Client: The target is a phosphoenolpyruvate-utilizing N-terminal domain-containing protein from Gammaproteobacteria.

Target sequence: AADKVDQEVERFLSGLAKASAQLEAIRTKAGETFGEEKEAIFEGHIMLLEHEGLEQEIIALIKDKHMTADAAAHEVIEGQATAPEELDDEYCKERAADVRDIGKRLLHNVPGLAIIDLRANQEEVILV

Starting minibinder: SSSEEEELKIIKLKEIMMGLYVLLKFIILIFKKKHSGDEDAEEDIERIDELLEIYEELMEELDETDDPEEAEEIKKELIKIVKEIFKLLKKYR

A model of the two together, with the target as the first chain:
Amino acid sequence: AADKVDQEVERFLSGLAKASAQLEAIRTKAGETFGEEKEAIFEGHIMLLEHEGLEQEIIALIKDKHMTADAAAHEVIEGQATAPEELDDEYCKERAADVRDIGKRLLHNVPGLAIIDLRANQEEVILV
Amino acid sequence: SSSEEEELKIIKLKEIMMGLYVLLKFIILIFKKKHSGDEDAEEDIERIDELLEIYEELMEELDETDDPEEAEEIKKELIKIVKEIFKLLKKYR
């Protein structure tokens, strides 16, 4: 009931915070090892993971459709990976297919998002 | 050869900075949709758009150069722009 929904929301928020912290550590190491341009890419990935719209959509699915945190996160992340046509800048419109492919690839390969997916597939295993 | 190595480094840099540009555009699109009609965000959105225009101009310069020192200087300016855009976006996190 409501207790289970609240528990799933807390599980999602906890997983998101952990994924963000792991990405922050990776970002710092990337800057030290490979340079500022690679650090900037990971910082951008962190912003994609932490934006308020993503969190709100996932929480809404948990609360309104009673989905597990893992299923809700997967659905929202997949939906955002397939919506690059919403880019309204002329430069991006001219490269819409490339932007769609890059956006989908980035969201599928963002380390924090992969950590969330691993938990969905390995419920009894602690993610390292 | 050394000349071939330097040319490959410039090509890789162009690819990385274009990828970062597309990533920025995607993040900014999400930001603009979330803050549509937010008067506090309007000035910051205008500033972000100005920074993107400068980024685009610098990318054109990066495309035209074969000089590794010039490419490195352009990279530094691009990174400064990225960091300023991130700073503006983080105000709303």

Consultant: The structures and binding effects here are computed rather than measured, so they may be mistaken.

Client: In the binder's first helix, G19 has no steady contact and F26 rests on the target's L48. Does G19E+F26Y give better affinity than the starting design?

Consultant: Yes, better predicted affinity, and this becomes the working design. E19 meets the target's I41. Y26 keeps L48, adds L87, R95 and V99, and hydrogen-bonds to the target backbone at Q80. Its hydroxyl plausibly anchors the ring, though the two replacements share the credit.

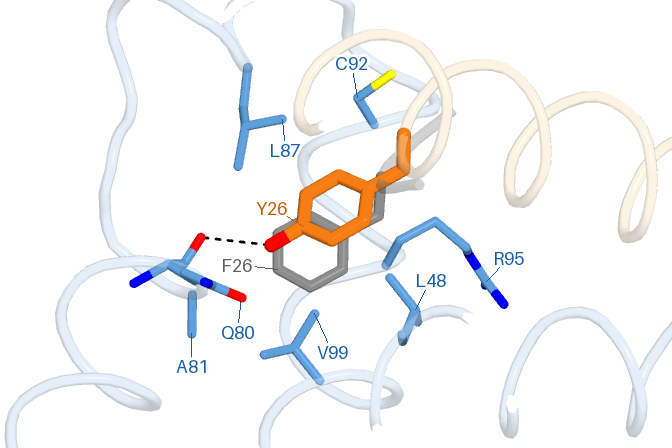
F26Y, with the old side chain gray, the new one orange, and target residues including L48, Q80 and R95 blue. Dashes in these pictures mark polar contacts in a single prediction; the text counts only contacts that most of the models share.

Client: E19 touches the target's I41, and Y26 sits among L48, L87, R95 and V99. How does binding shift, if at all, with E19L+Y26A?

Consultant: It is predicted to shift far downward. L19 meets the target's D98, while A26 reaches only P84. Losing the ring and its hydrogen bond probably hurts, but this design cannot separate the replacements.

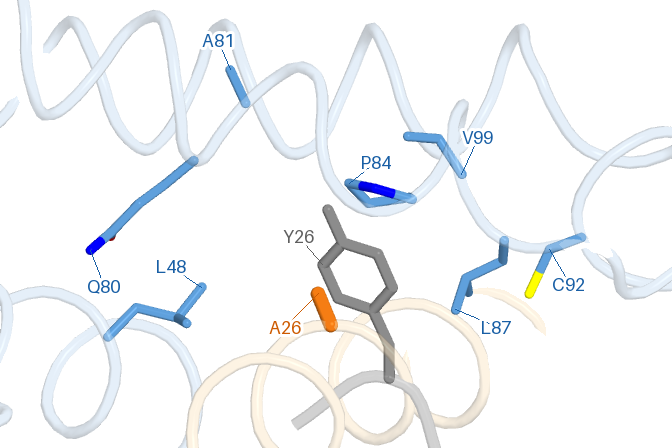
Y26A with the target's L48, Q80, P84, L87 and V99.

Client: M18, in the first helix, has no steady contact in the working design. Does M18W tend to improve or spoil binding?

Consultant: It seems to do neither in the predictions. W18 only grazes the target's Y91, so the large ring apparently finds little to bury itself against.

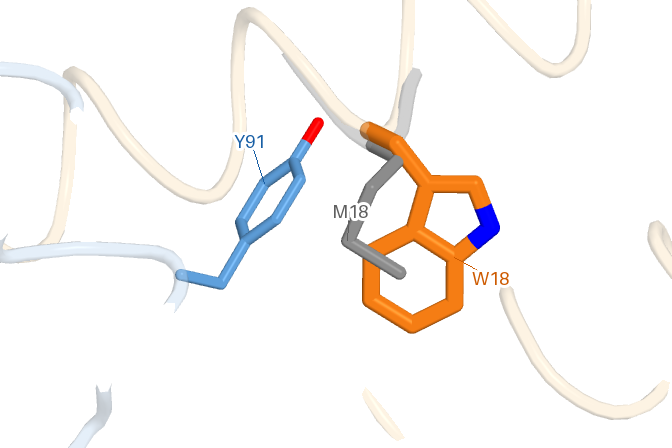
M18W beside the target's Y91.

Client: Y26 bonds to the target's Q80 backbone, and F86, in the binder's third helix, covers the target's A40, E43, G44 and M47. Would you expect Y26F+F86K to destabilise the complex?

Consultant: Yes, it is likely destabilised. F26 keeps L48 and V99 but cannot make the hydrogen bond. K86 forms a salt bridge with E43 but leaves A40 and G44. Either loss could be responsible.

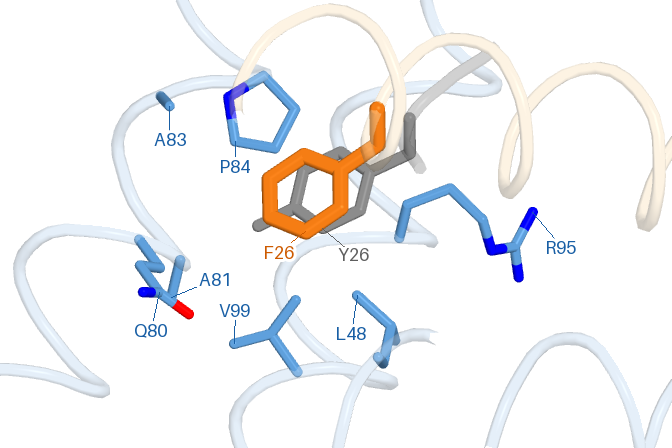
Y26F with the target's L48, Q80, P84 and V99.

Client: R93, at the binder's tail, forms a salt bridge with the target's E50. What's the effect of R93E?

Consultant: Negative, as predicted. The bridge disappears and E93 merely brushes the target's M47. An acid probably suits this acidic neighbourhood poorly.

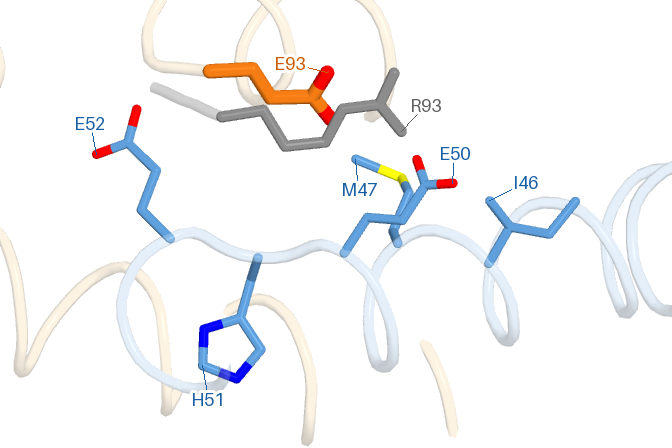
R93E near the target's M47 and E50.

Client: K34, late in the first helix, hydrogen-bonds to the target's Q56. Does K34R give better affinity than the working design?

Consultant: No, about equal predicted affinity. R34 keeps that bond, touches the target's G53 and forms a salt bridge with E57. Such pairings may gain little when water competes for them.

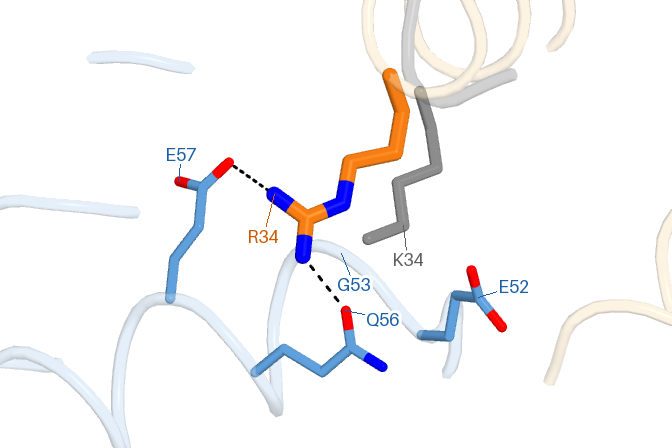
K34R with the target's G53, Q56 and E57.

Client: How does binding shift with K34S, which shortens that same partner of the target's Q56?

Consultant: It isn't predicted to shift. S34 has no steady contact, which suggests the bond to Q56 is dispensable.

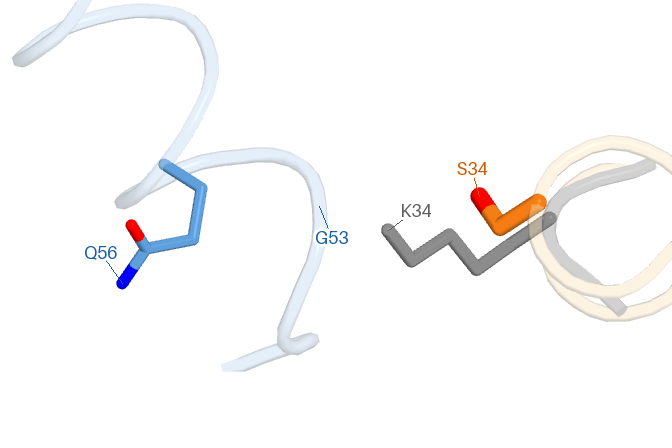
K34S near the target's G53 and Q56.

Client: K34 bonds to the target's Q56, and L89, in the third helix, leans on the target's M47. Does K34A+L89M improve or spoil binding?

Consultant: Neither, by the predictions. A34 has no lasting partner, and M89 still meets M47. One flexible hydrophobic side chain seems able to stand in for another there.

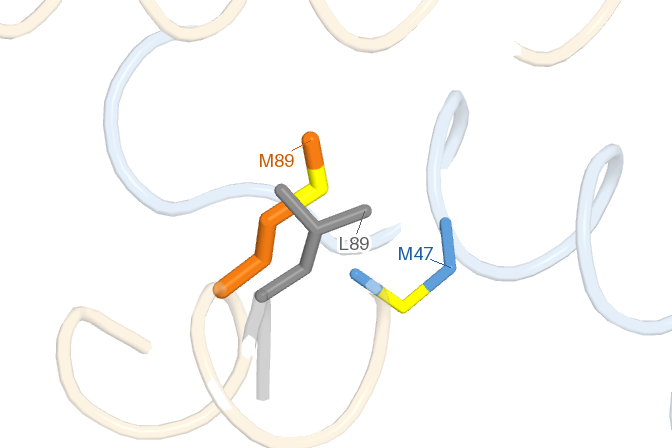
L89M beside the target's M47.

Client: L23, midway along the first helix, nestles against the target's I41, G44 and H45. Would you expect L23D to destabilise the complex?

Consultant: Yes, that is the prediction. D23 gives up those contacts and lies near the target's D98. Lost hydrophobic packing is a likely cause, perhaps with charge repulsion on top.

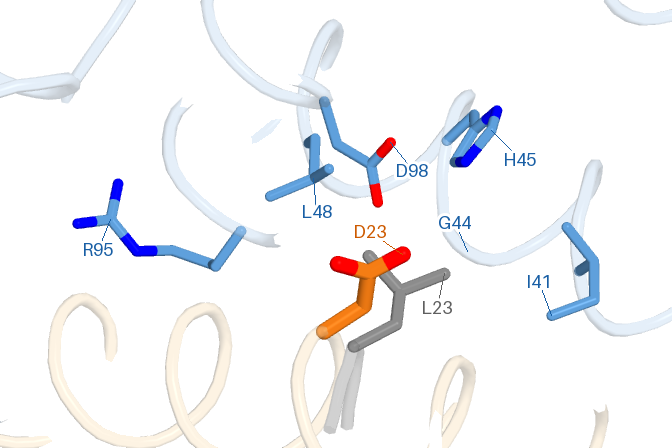
L23D with the target's I41, G44, H45 and D98.

Client: L13, in the first helix, grazes the target's E37, while F86 covers A40, E43, G44 and M47. What's the effect of L13F+F86Y?

Consultant: Neutral, as modelled. F13 rests against E37. Y86 keeps the same partners and hydrogen-bonds to the target backbone at A40 and G44. Keeping the ring may matter more than adding these bonds, which must displace water.

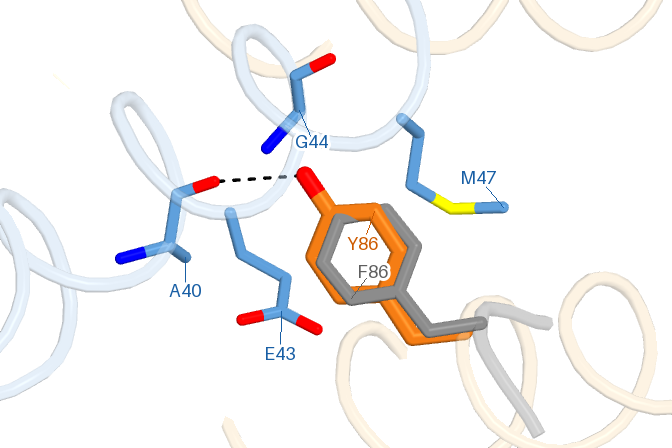
F86Y with the target's A40, E43, G44 and M47.

Client: In the first helix, M17 skims the target's E37 and L20 sits against A40 and I41. Does M17L+L20Y give better affinity than the working design?

Consultant: No, far poorer predicted affinity. The binder cannot be placed reliably, so there are no new contacts to trust. Tyrosine may be too bulky so close to the target helix, but that is a guess, and M17L could contribute.

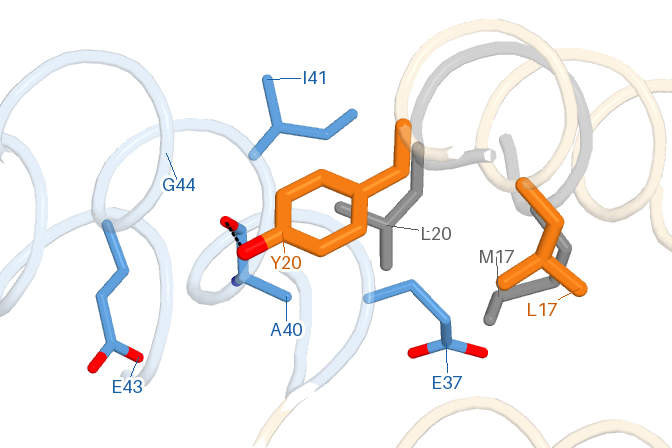
L20Y and M17L with the target's E37, A40, I41 and G44.

Client: In the third helix, I79 touches the target's E36 and E37, and F86 spans A40, E43, G44 and M47. How does binding shift with I79P+F86I?

Consultant: Sharply downward, in the predictions. P79 keeps only E36, and I86 only E43 and M47. Proline tends to disrupt helices and isoleucine lacks the ring's broad face, so both may contribute.

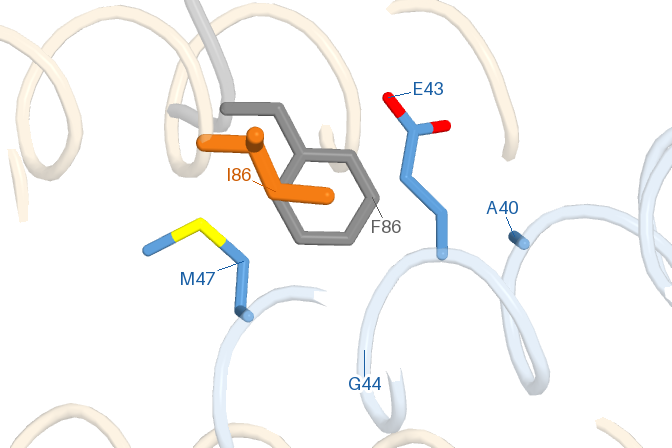
F86I with the target's A40, E43, G44 and M47.

Client: E19 lies against the target's I41. Does E19L alone improve or spoil binding?

Consultant: It is expected to spoil it. L19 keeps I41 and adds the target's I102, which looks favorable, so its own contacts don't explain the result. The drop is smaller than with E19L+Y26A, suggesting that losing Y26 does further harm.

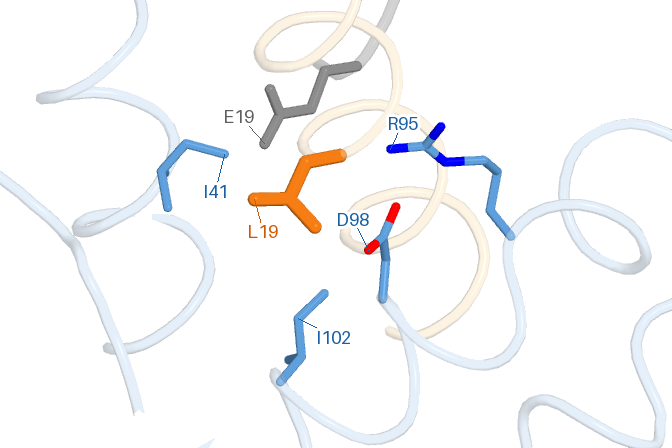
E19L with the target's I41, R95, D98 and I102.

Client: I27, in the first helix, fits against the target's G44 and L48. Would you expect I27F to destabilise the complex?

Consultant: Yes, it is likely destabilised. F27 keeps both and adds M47, but the binder's V22, L23 and Y26 lose touch with the target's R95, I41 and L87 respectively. The larger ring may nudge its neighbours out of place.

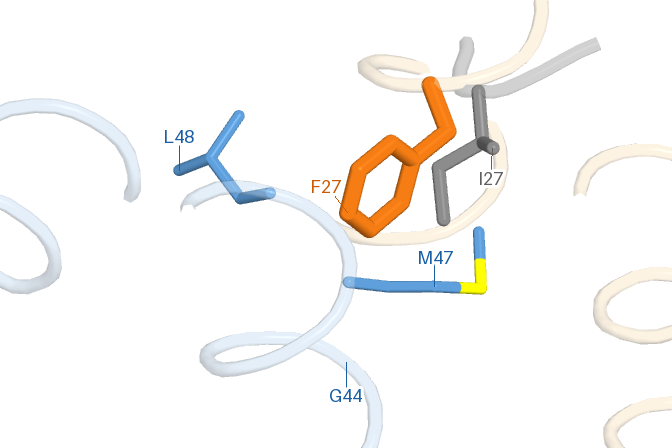
I27F with the target's G44, M47 and L48.

Client: I27 meets the target's G44 and L48, and I79 meets E36 and E37. What's the effect of I27N+I79R?

Consultant: Negative, by prediction. N27 hydrogen-bonds to the target backbone at G44 and L48, and R79 forms salt bridges with E36 and E37. These polar links apparently fail to repay the loss of the isoleucines, though neither replacement can be singled out.

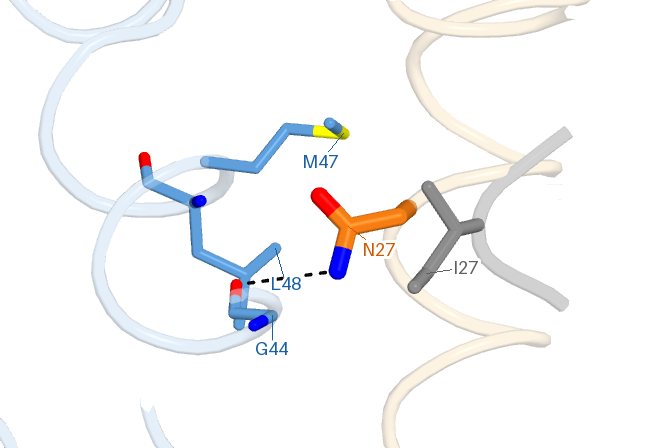
I27N with the target's G44, M47 and L48.

Client: L13 has only a glancing contact with the target's E37, and K34 bonds to Q56. Does L13A+K34H give better affinity than the working design?

Consultant: No, about equal computed affinity. A13 loses its contact, while H34 touches the target's G53 and hydrogen-bonds to E57. Both positions appear peripheral, given how varied their tolerated replacements are.

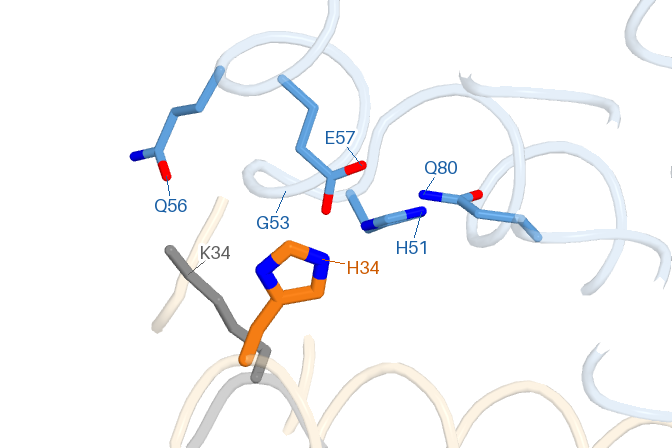
K34H with the target's G53, Q56 and E57.

Client: L23 sits against the target's I41, G44 and H45. How does binding shift with L23S?

Consultant: It is predicted to shift downward. S23 leaves that patch and only brushes the target's R95 and D98. Since uncharged serine also fares poorly, the loss of leucine's packing probably explains much of the aspartate result too.

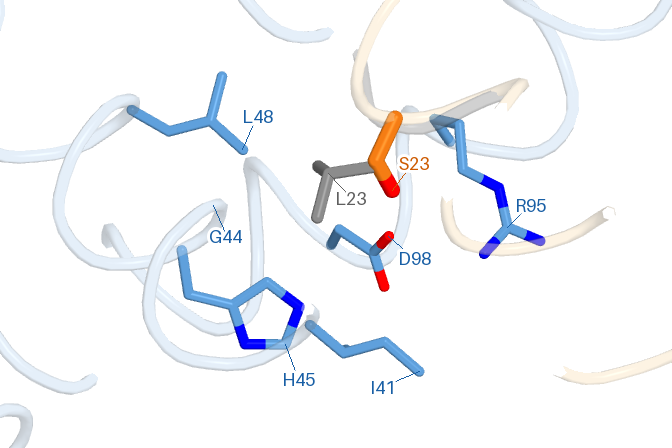
L23S with the target's I41, G44, H45, R95 and D98.

Client: V22, in the first helix, presses against the target's Y91 and R95. Does V22G improve or spoil binding?

Consultant: It is predicted to improve it, and this becomes the working design. G22 hardly reaches either residue, and the binder's K34 gains contact with the target's E52. Removing the side chain may let the helix settle more comfortably, but the contacts don't establish why, and glycine usually makes helices less stable.

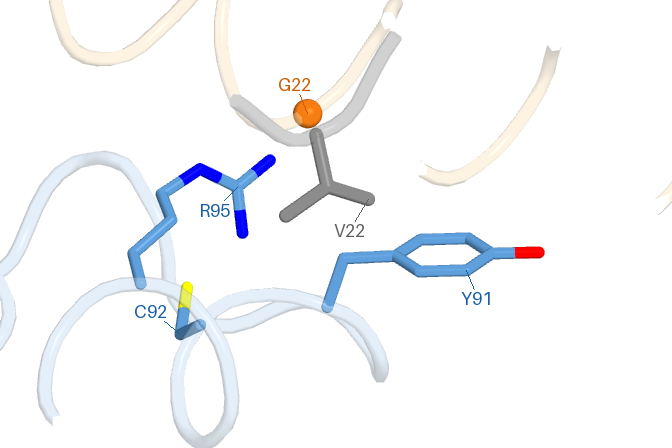
V22G with the target's Y91, C92 and R95.

Client: I30, in the first helix, rests on the target's H51. Would you expect I30L to destabilise the complex?

Consultant: No, predicted stability stays about the same, so I30 remains. L30 meets H51 too, and either shape seems to serve.

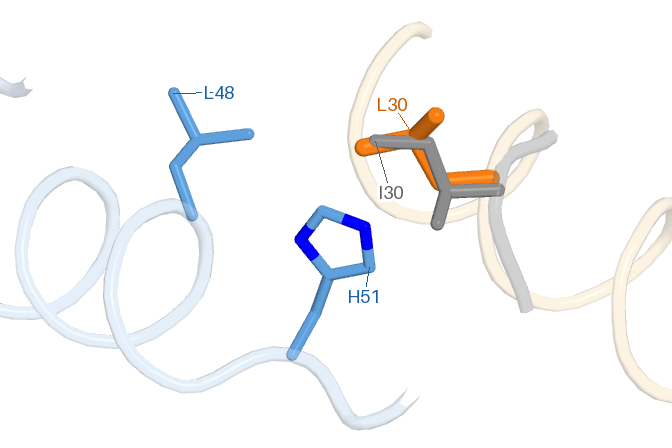
I30L with the target's L48 and H51.

Client: Which design comes out best overall?

Consultant: The one carrying G19E+V22G+F26Y, predicted to bind far better than the starting design.

Final sequence: SSSEEEELKIIKLKEIMMELYGLLKYIILIFKKKHSGDEDAEEDIERIDELLEIYEELMEELDETDDPEEAEEIKKELIKIVKEIFKLLKKYR

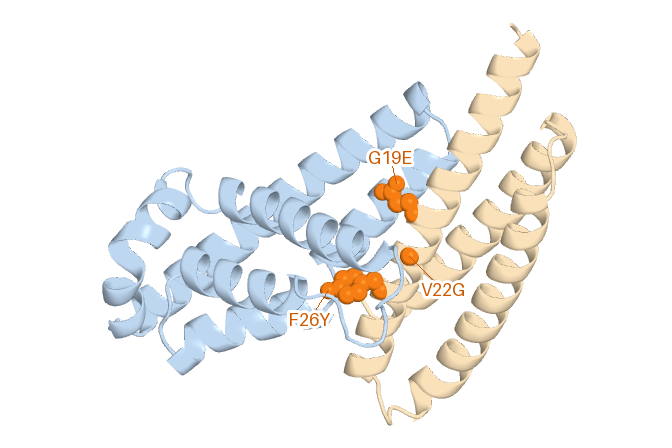
The final complex, with the target pale blue, the binder pale orange and the side chains that differ from the start as orange spheres.

Client: What does this target want from a binder?

Consultant: The predictions favor a hydrophobic face against the target helix bearing A40, I41, G44, M47 and L48. The binder supplies it through L20, L23, I27 and F86, with leucine preferred over small polar residues at 23, isoleucine over phenylalanine at 27, and probably an aromatic ring at 86. Tyrosine at 26 adds packing and a hydrogen bond to the target's Q80 backbone.

They also favor glycine over valine at binder position 22, glutamate over leucine at 19, and arginine over glutamate at 93. The binder's K75, K83 and K90 pair with the target's E37, E36 and E43, though their individual worth is untested. Positions 13, 18 and 34 look tolerant, and 30 and 89 accept similar hydrophobic residues.

Tyrosine at 20, asparagine at 27 and proline or arginine at 79 look best avoided, although each appears only alongside another replacement. Above all, the predictions favor preserving the snug hydrophobic fit over trading it for extra hydrogen bonds or salt bridges.